# Nanobody design review: a bacterial peptidyl-prolyl cis-trans isomerase

The starting design was a 118-residue nanobody that sat against its target, a bacterial peptidyl-prolyl cis-trans isomerase, through CDR1 and CDR3. All structures and binding outcomes here are predictions, with no measured affinities behind them.

Target sequence: MYKFLVIILIALSFAACKKEEKAQKQEVTPAKPAQLKEIQIPDNVMTTDSGLQYIVLEEGNGVQPQKGQEVSAHYTGMLMSGKKFDSSYDRNEPIVFHVGVGEMIPGFDEGVFTMKTGEKRRLFIPSNLAYGEGGIPGVIPPNATLVFDVELVAVKQ

Starting nanobody: QVQLVESGGGLVQAGGSLRLSCAASRSSFRIVTMGWYRQAPGKQRELVADILDESYTNYADSVKGRFTIARDNAKNTAYLQMNSLKPEDTAVYYCNAVLPLSRQPNLWGQGTQVTVSS

Structure prediction before any mutation:
């Protein structure tokens, strides 16, 4: 058994103070299913005034959207446990929405609004910027922090 | 954005069957869960059945063995087969869809009346 680091490394910094999870666990089997790896918030995370946290996975070089513009984005949504609950890649079709106007959960909306086309980020969305105490029964537990890997694909002019 | 259109309600005699359909309009939003709730006059809305990602079904105890939920993801449509209907099944049936990422994750149809006569 070997450890998986679920913390995405960004070329931004190798400054010490990263917490790295040394491993953990299980078995079993012929071709093993991938074991879920709990996600850790890295020490170098950026935090916005709202409490949204993120790290940049790849820099973008395109435009940043303006409020109300239509954007397309790819994403993978996970719980802090590492369990995927949604992904646009599973449908091979980006999500299309108007950014900055409240169509999406607040943390996702803010995250995309501040990205440039071509940028990839990991967002850590606290529950007050997502589904709060209610969650979504059977899908999102109460008070869950959500993790999104997001790529801003295009901004419609 | 996403709209839910229900059909298949109506009047039926006790012991009869109905099949409800709920079609969701196309969207880039993923629909994770589809299902039905019902509300009889003077009662709270209650879960009847739902289906998560075609993998997990959940049924109210009062309908187990009589109702079957199914989902056709290619058509964005859920079906509720209601067999052995009883007068106490009389209610307005509401389709529900759960869309993660949406600011309003629970989407509701307009409701369809099911009336079961003695």
């Amino acid at each position: 058994m070997y450890k998986f680091l679920v913390i995405i490394l960004i070329a931004l910094s190798f400054a010490a103070c990263k917490k790295e999870e040394k491993a953990q666990k299980q078995e079993v089997t012929p071709a093993k299913p991938a074991q879920l790896k709990e996600i850790q918030i890295p020490d170098n995370v950026m935090t916005t005034d709202s409490g949204l946290q993120y790290i940049v996975l790849e820099e973008g070089n395109g435009v940043q959207p303006q409020k109300g513009q239509e954007v397309s984005a790819h994403y993978t949504g996970m719980l802090m446990s590492g369990k995927k609950f949604d992904s646009s890649y599973d449908r091979n079709e980006p999500i299309v929405f108007h950014v900055g106007v409240g169509e999406m959960i607040p943390g996702f909306d803010e995250g995309v609004f501040t990205m440039k086309t071509g940028e990839k980020r990991r967002l850590f969305i606290p529950s007050n910027l997502a589904y709060g105490e209610g969650g979504i029964p059977g899908v999102i537990p109460p008070n869950a922090t959500l993790v999104f890997d997001v790529e801003l694909v295009a901004v419609k002019q | 954005q996403v709209q839910l259109v229900e059909s298949g309600g109506g009047l039926v005699q006790a012991g009869g069957s109905l099949r409800l359909s709920c079609a969701a309009s196309r969207s880039s939003f993923r629909i994770v869960t589809m299902g039905w709730y019902r509300q009889a006059p003077g009662k709270q809305r209650e879960l009847v059945a739902d289906i998560l990602d075609e993998s997990y079904t959940n049924y109210a105890d009062s309908v187990k063995g009589r109702f079957t939920i199914a989902r056709d993801n290619a058509k964005n449509t859920a079906y509720l087969q209601m067999n052995s209907l009883k007068p106490e099944d009389t209610a307005v049936y509401y389709c529900n869809a759960v869309l993660p990422l949406s600011r309003q994750p629970n989407l509701w149809g307009q409701g369809t009346q099911v009336t079961v006569s003695s």

Numbering is sequential along each chain and follows no antibody scheme. In CDR3, L101 lay in a hydrophobic pocket formed by target Y75, M104, I105, F108 and F148. The backbone of binder residues 101 to 103 hydrogen-bonded to target E103, I105 and Y131. In CDR1, S28 hydrogen-bonded to target R91 and V96, F29 rested on target I95 and M104, and R30 formed a salt bridge with target D86.

Each mutant was built on, and compared with, the best design so far, called the template.

## 1. S28T

The CDR1 swap S28T ranked far worse. Serine had lain against target I95 and hydrogen-bonded to R91 and the V96 backbone. Threonine adds only a methyl group, but the mutant could not be placed reliably on the target, so the cause of the drop remained uncertain. The starting design stayed as the template.

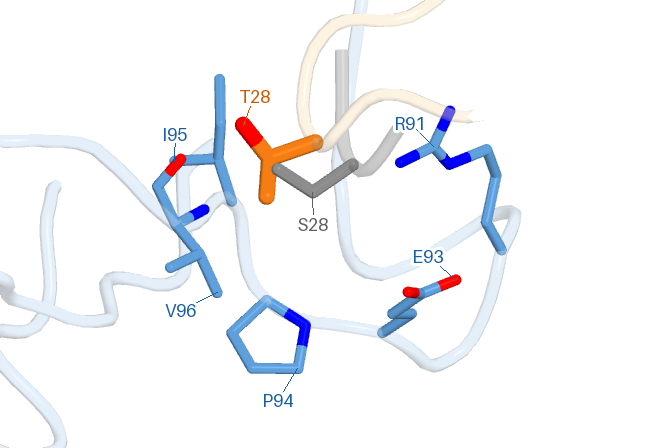
S28T is laid onto the earlier design's pose, with the old side chain gray, the new one orange, and target R91, E93, P94, I95 and V96 blue. In every panel, a dashed line is a polar contact in that particular model; some don't hold up in repeat predictions, and the text doesn't count them.

## 2. V32F+L99W

Predicted affinity decreased with V32F+L99W. In CDR3, L99 had only grazed target Y131, whereas W99 hydrogen-bonded to target Y75 and D86 and pressed against I95 and M104. In CDR1, F32 lost valine's contact with target V139.

The pose shifted: binder R30 paired with target E93 and binder I31 met target R91, but S28 lost its hold on the target. The new contacts apparently did not repay that disruption, and neither swap was kept.

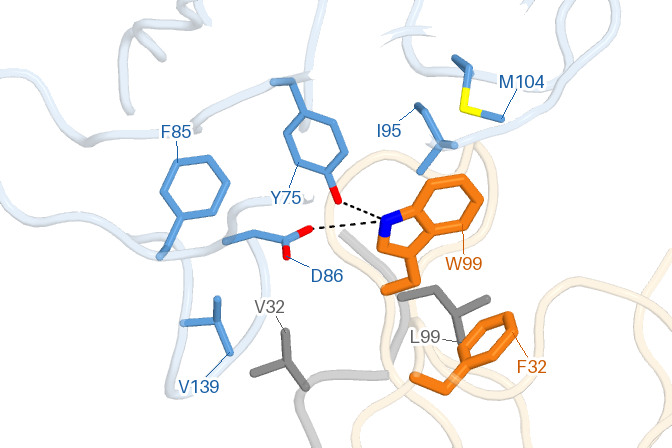
L99W and V32F are shown with target Y75, F85, D86, I95, M104 and V139.

## 3. F29L

F29L brought a predicted gain and entered the template. Leucine covered the same target residues as phenylalanine, I95 and M104. Elsewhere in CDR1, R30 gained a hydrogen bond to the backbone of target F85, while V32 left target V139. The smaller side chain may have let the loop settle better while still covering the nonpolar patch.

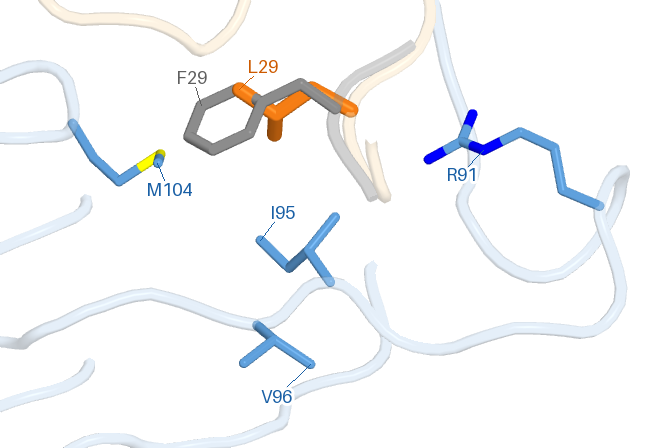
F29L is shown with target R91, I95, V96 and M104.

## 4. S28T+P100L

S28T+P100L ranked better, and both swaps were carried forward. T28 kept serine's contacts and added one with target E93. In CDR3, P100 had touched target F85 and V139, with a backbone hydrogen bond to Y131; L100 instead lay against F85, D86 and Y131. Binder V32 regained target V139, while binder R30 lost contact with target R91, and binder S102 and P105 with target Y131.

The earlier result for S28T might point to leucine as the helpful swap, but the template had changed since, so neither could be credited alone.

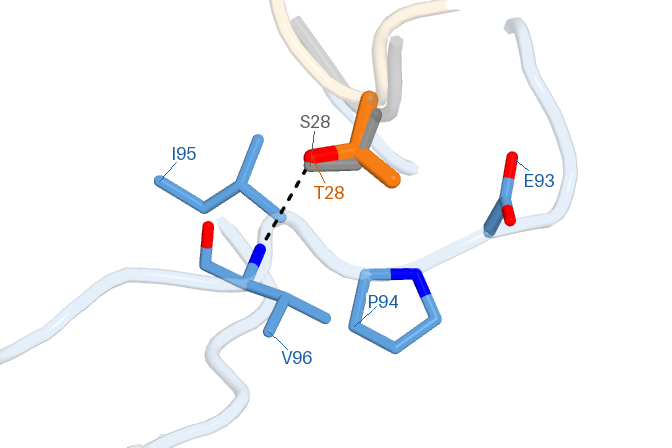
S28T is shown beside target E93, P94, I95 and V96.

## 5. R103N

R103N left predicted affinity about the same. In CDR3, arginine had leaned on target E103, M104 and P106. Asparagine kept the backbone pairing with target E103, touched M104 and I105, and added a hydrogen bond to the G102 backbone. This looked like an even trade of packing for a polar contact, and the template kept arginine.

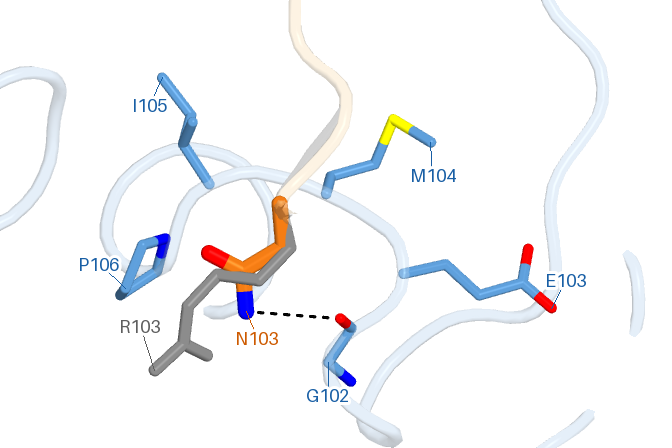
R103N is shown along target residues G102 to P106.

## 6. L52M

The L52M mutant was expected to be a stronger binder and became the template. This CDR2 position lay at the rim, where leucine brushed target G138 and methionine brushed both G138 and V139. In CDR3, L100 exchanged target F85 and Y131 for I136 and V139, and L101 gained contact with target M104. The benefit may therefore have been indirect, through the seating of CDR3.

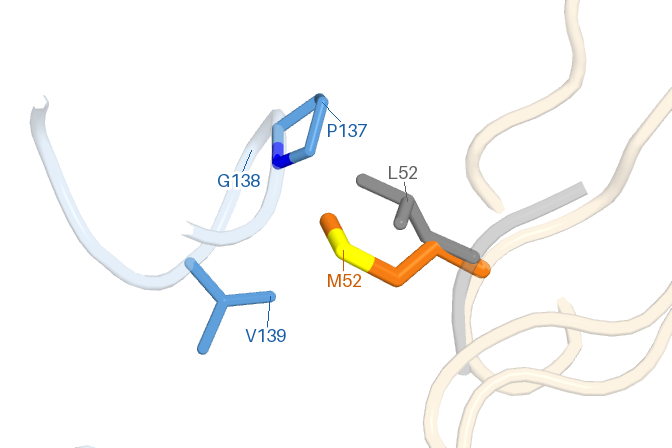
L52M is shown near target P137, G138 and V139.

## 7. Q104D

Q104D made no clear difference to the ranking and was not kept. Although this position lay in CDR3, neither glutamine nor aspartate made a lasting contact with the target, which probably left the new charge little to act on.

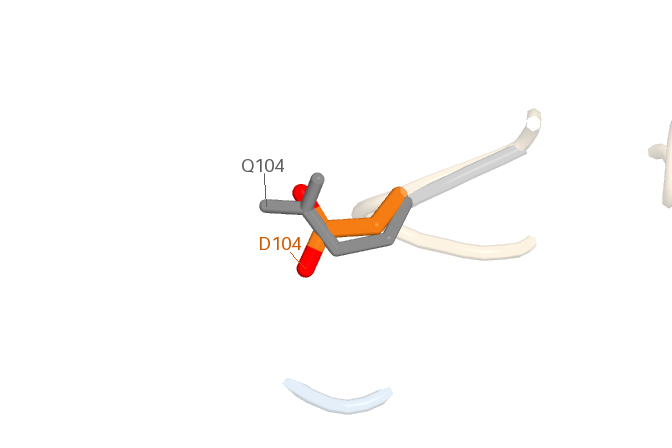
Q104D is shown with no target residue close enough to be drawn.

## 8. V32W+S102I

V32W+S102I ranked level with the template. Valine had touched only target V139; W32 also reached G138 and hydrogen-bonded to the P137 backbone. I102 kept serine's backbone bond to target Y131 and added contact with M104. However, binder V98 lost target I136, and binder R103 lost target M104. The added bulk seemed to trade one set of contacts for another, and both swaps were dropped.

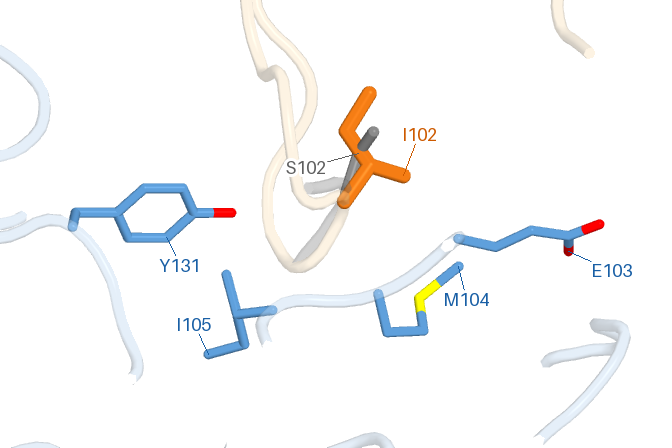
S102I is shown with target E103, M104, I105 and Y131.

## 9. L100G

L100G produced a predicted loss. Leucine had spanned target D86, I136 and V139, whereas glycine only skimmed Y131. Binder V32, L101 and S102 also lost their respective contacts with target V139, M104 and Y131. Removing the side chain probably left a gap and made CDR3 more flexible. Leucine stayed.

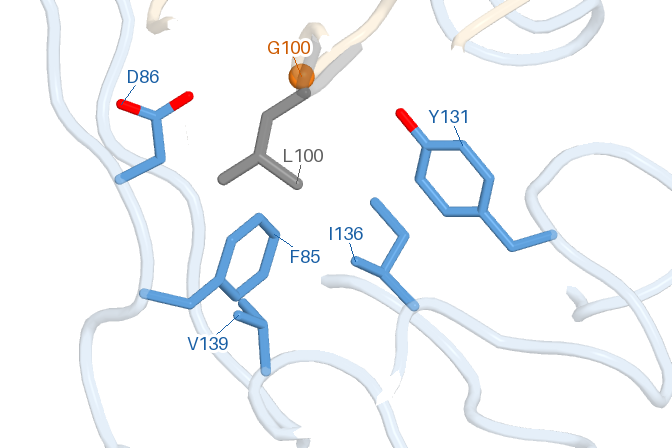
L100G is shown with target F85, D86, Y131, I136 and V139.

## 10. S55G+S102R+R103N

Predicted affinity increased with S55G+S102R+R103N, which became the template. Position 55 in CDR2 had no stable target contact before or after, and R102 simply kept serine's backbone bond to target Y131. N103 exchanged arginine's packing against target G102 and P106 for a hydrogen bond to the G102 backbone and contact with I105, while still holding E103 and M104.

R103N alone had been neutral on an earlier template, and the contacts did not reveal why this combination helped.

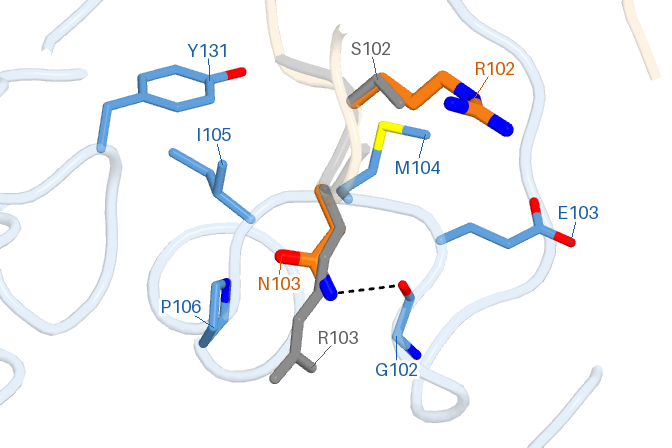
R103N and S102R are shown with target G102 to P106 and Y131.

## 11. E54S+L100V+Q104D

The ranking held steady with E54S+L100V+Q104D, and the template was unchanged. Binder positions 54 and 104 made no consistent target contact in either form. V100 touched target F85 and D86 in place of leucine's D86, I136 and V139, and binder V98 lost target I136. Set beside the glycine result, this suggested that position 100 benefited from a nonpolar side chain but allowed some latitude in size.

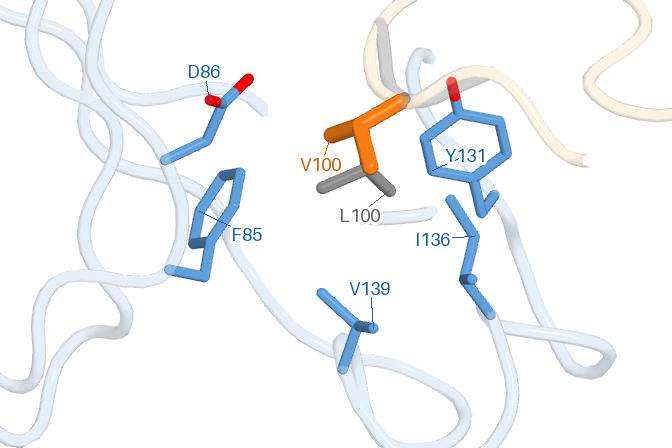
L100V is shown with target F85, D86, Y131, I136 and V139.

## 12. V98T

The V98T mutant was expected to bind about as well as the template and was not adopted. Both residues rested against target I136. Threonine has nearly the shape of valine, so shape may have mattered more than polarity at this CDR3 position.

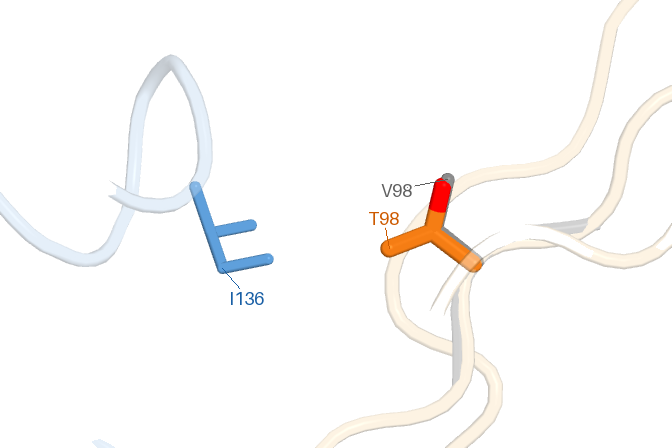
V98T is shown beside target I136.

## 13. R30L+L100E+N103T

R30L+L100E+N103T caused a large predicted loss and was discarded. L30 still touched target D86 but lacked arginine's positive charge and its bond to the F85 backbone. E100 exchanged target I136 and V139 for F85 and put a negative charge close to D86. T103 kept asparagine's hydrogen bonds and added one to the target M104 backbone, but no longer packed against M104 or I105. Binder V98 and P105 also lost target I136, and binder L101 lost target M104.

Repulsion at target D86 was a plausible contributor, although no swap was tested alone.

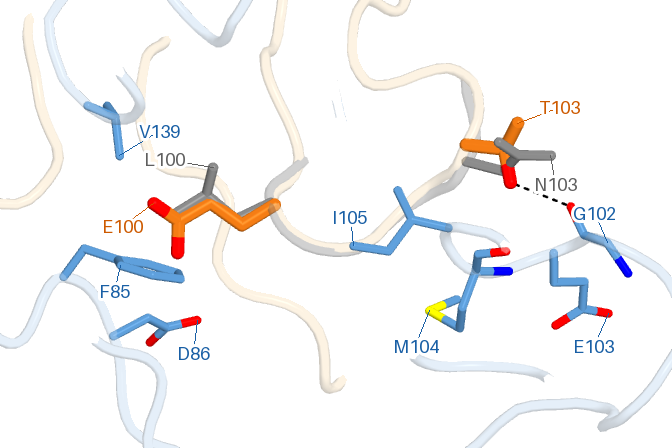
N103T and L100E are shown with target F85, D86, G102 to I105 and V139.

## 14. R30E+M52W+L99F

R30E+M52W+L99F was expected to be a weaker binder, so the template stood. E30 formed a salt bridge with target R91, but gave up arginine's bond to the F85 backbone and brought like charge near D86. W52 lay more fully against target G138 and V139 than methionine had. F99 grazed target Y131, as leucine had, and also I136. Binder T28 gained packing with target V96 and binder L100 with target F85, while V98 and L100 both lost target I136.

An acid near target D86 again accompanied a predicted loss, though the two aromatic swaps may have shared responsibility.

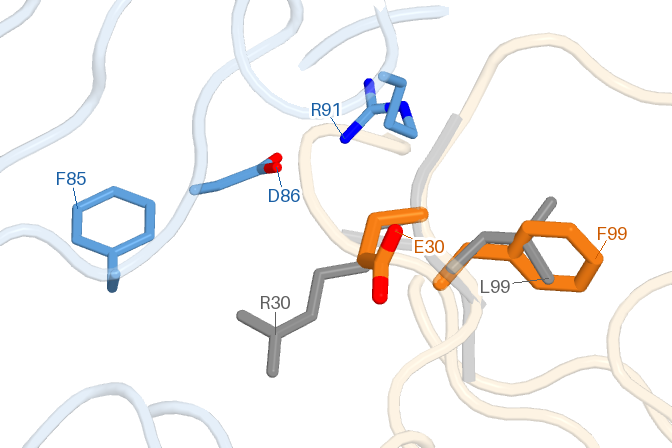
R30E and L99F are shown with target F85, D86 and R91.

## 15. Y56K+N103R

Y56K+N103R ranked about the same and was not carried forward. Neither residue at CDR2 position 56 held a contact with the target. R103 regained packing against target G102 and P106, giving up asparagine's G102 hydrogen bond and I105 contact. The backbone pairing with target E103 persisted, which may explain why the two residues again seemed interchangeable.

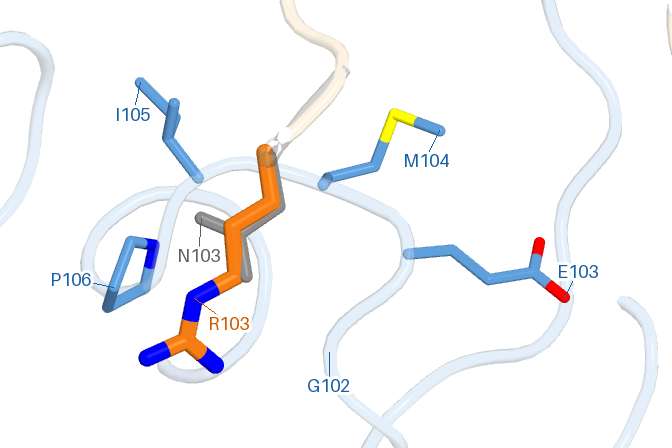
N103R is shown along target residues G102 to P106.

## The final design and what the predictions favor

The best design was mutant 10, carrying S28T+F29L+L52M+S55G+P100L+S102R+R103N. It ranked far better than the start. Its interface was predicted with confidence and included a salt bridge between binder R26 and target E93.

Final nanobody: QVQLVESGGGLVQAGGSLRLSCAASRSTLRIVTMGWYRQAPGKQRELVADIMDEGYTNYADSVKGRFTIARDNAKNTAYLQMNSLKPEDTAVYYCNAVLLLRNQPNLWGQGTQVTVSS

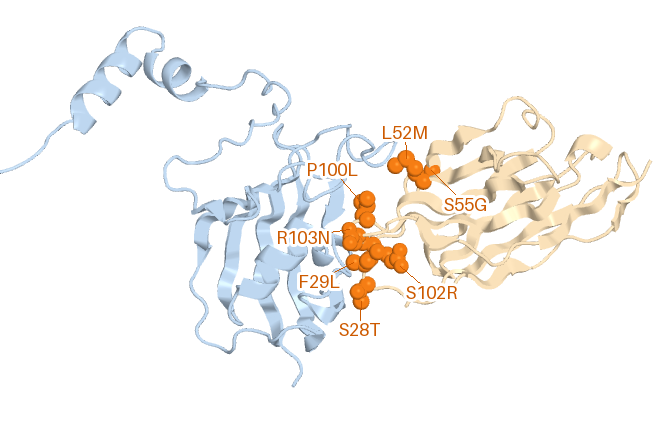
The final complex is shown with the target pale blue, the binder pale orange, and the side chains that differ from the start as orange spheres.

The predictions favor a CDR3 that seats L101 in the target's hydrophobic pocket, with backbone hydrogen bonds to target E103, I105 and Y131. L101 was never varied, so its importance is inferred from its contacts. Beside it, they favor leucine or valine at binder position 100, and accept valine or threonine at 98 and arginine or asparagine at 103.

In CDR1, they favor leucine over phenylalanine at 29, against target I95 and M104, and arginine at 30, beside target D86. Serine or threonine at 28 can bond to target R91 and V96, though threonine fared well only alongside L29 and L100. At the CDR2 rim, methionine is preferred to leucine at 52.

The predictions argue against glycine at binder position 100. Less certainly, because the swaps came in groups, they disfavor acids at 30 or 100 near target D86, and paired bulky aromatics at 32 and 99 that shift the pose.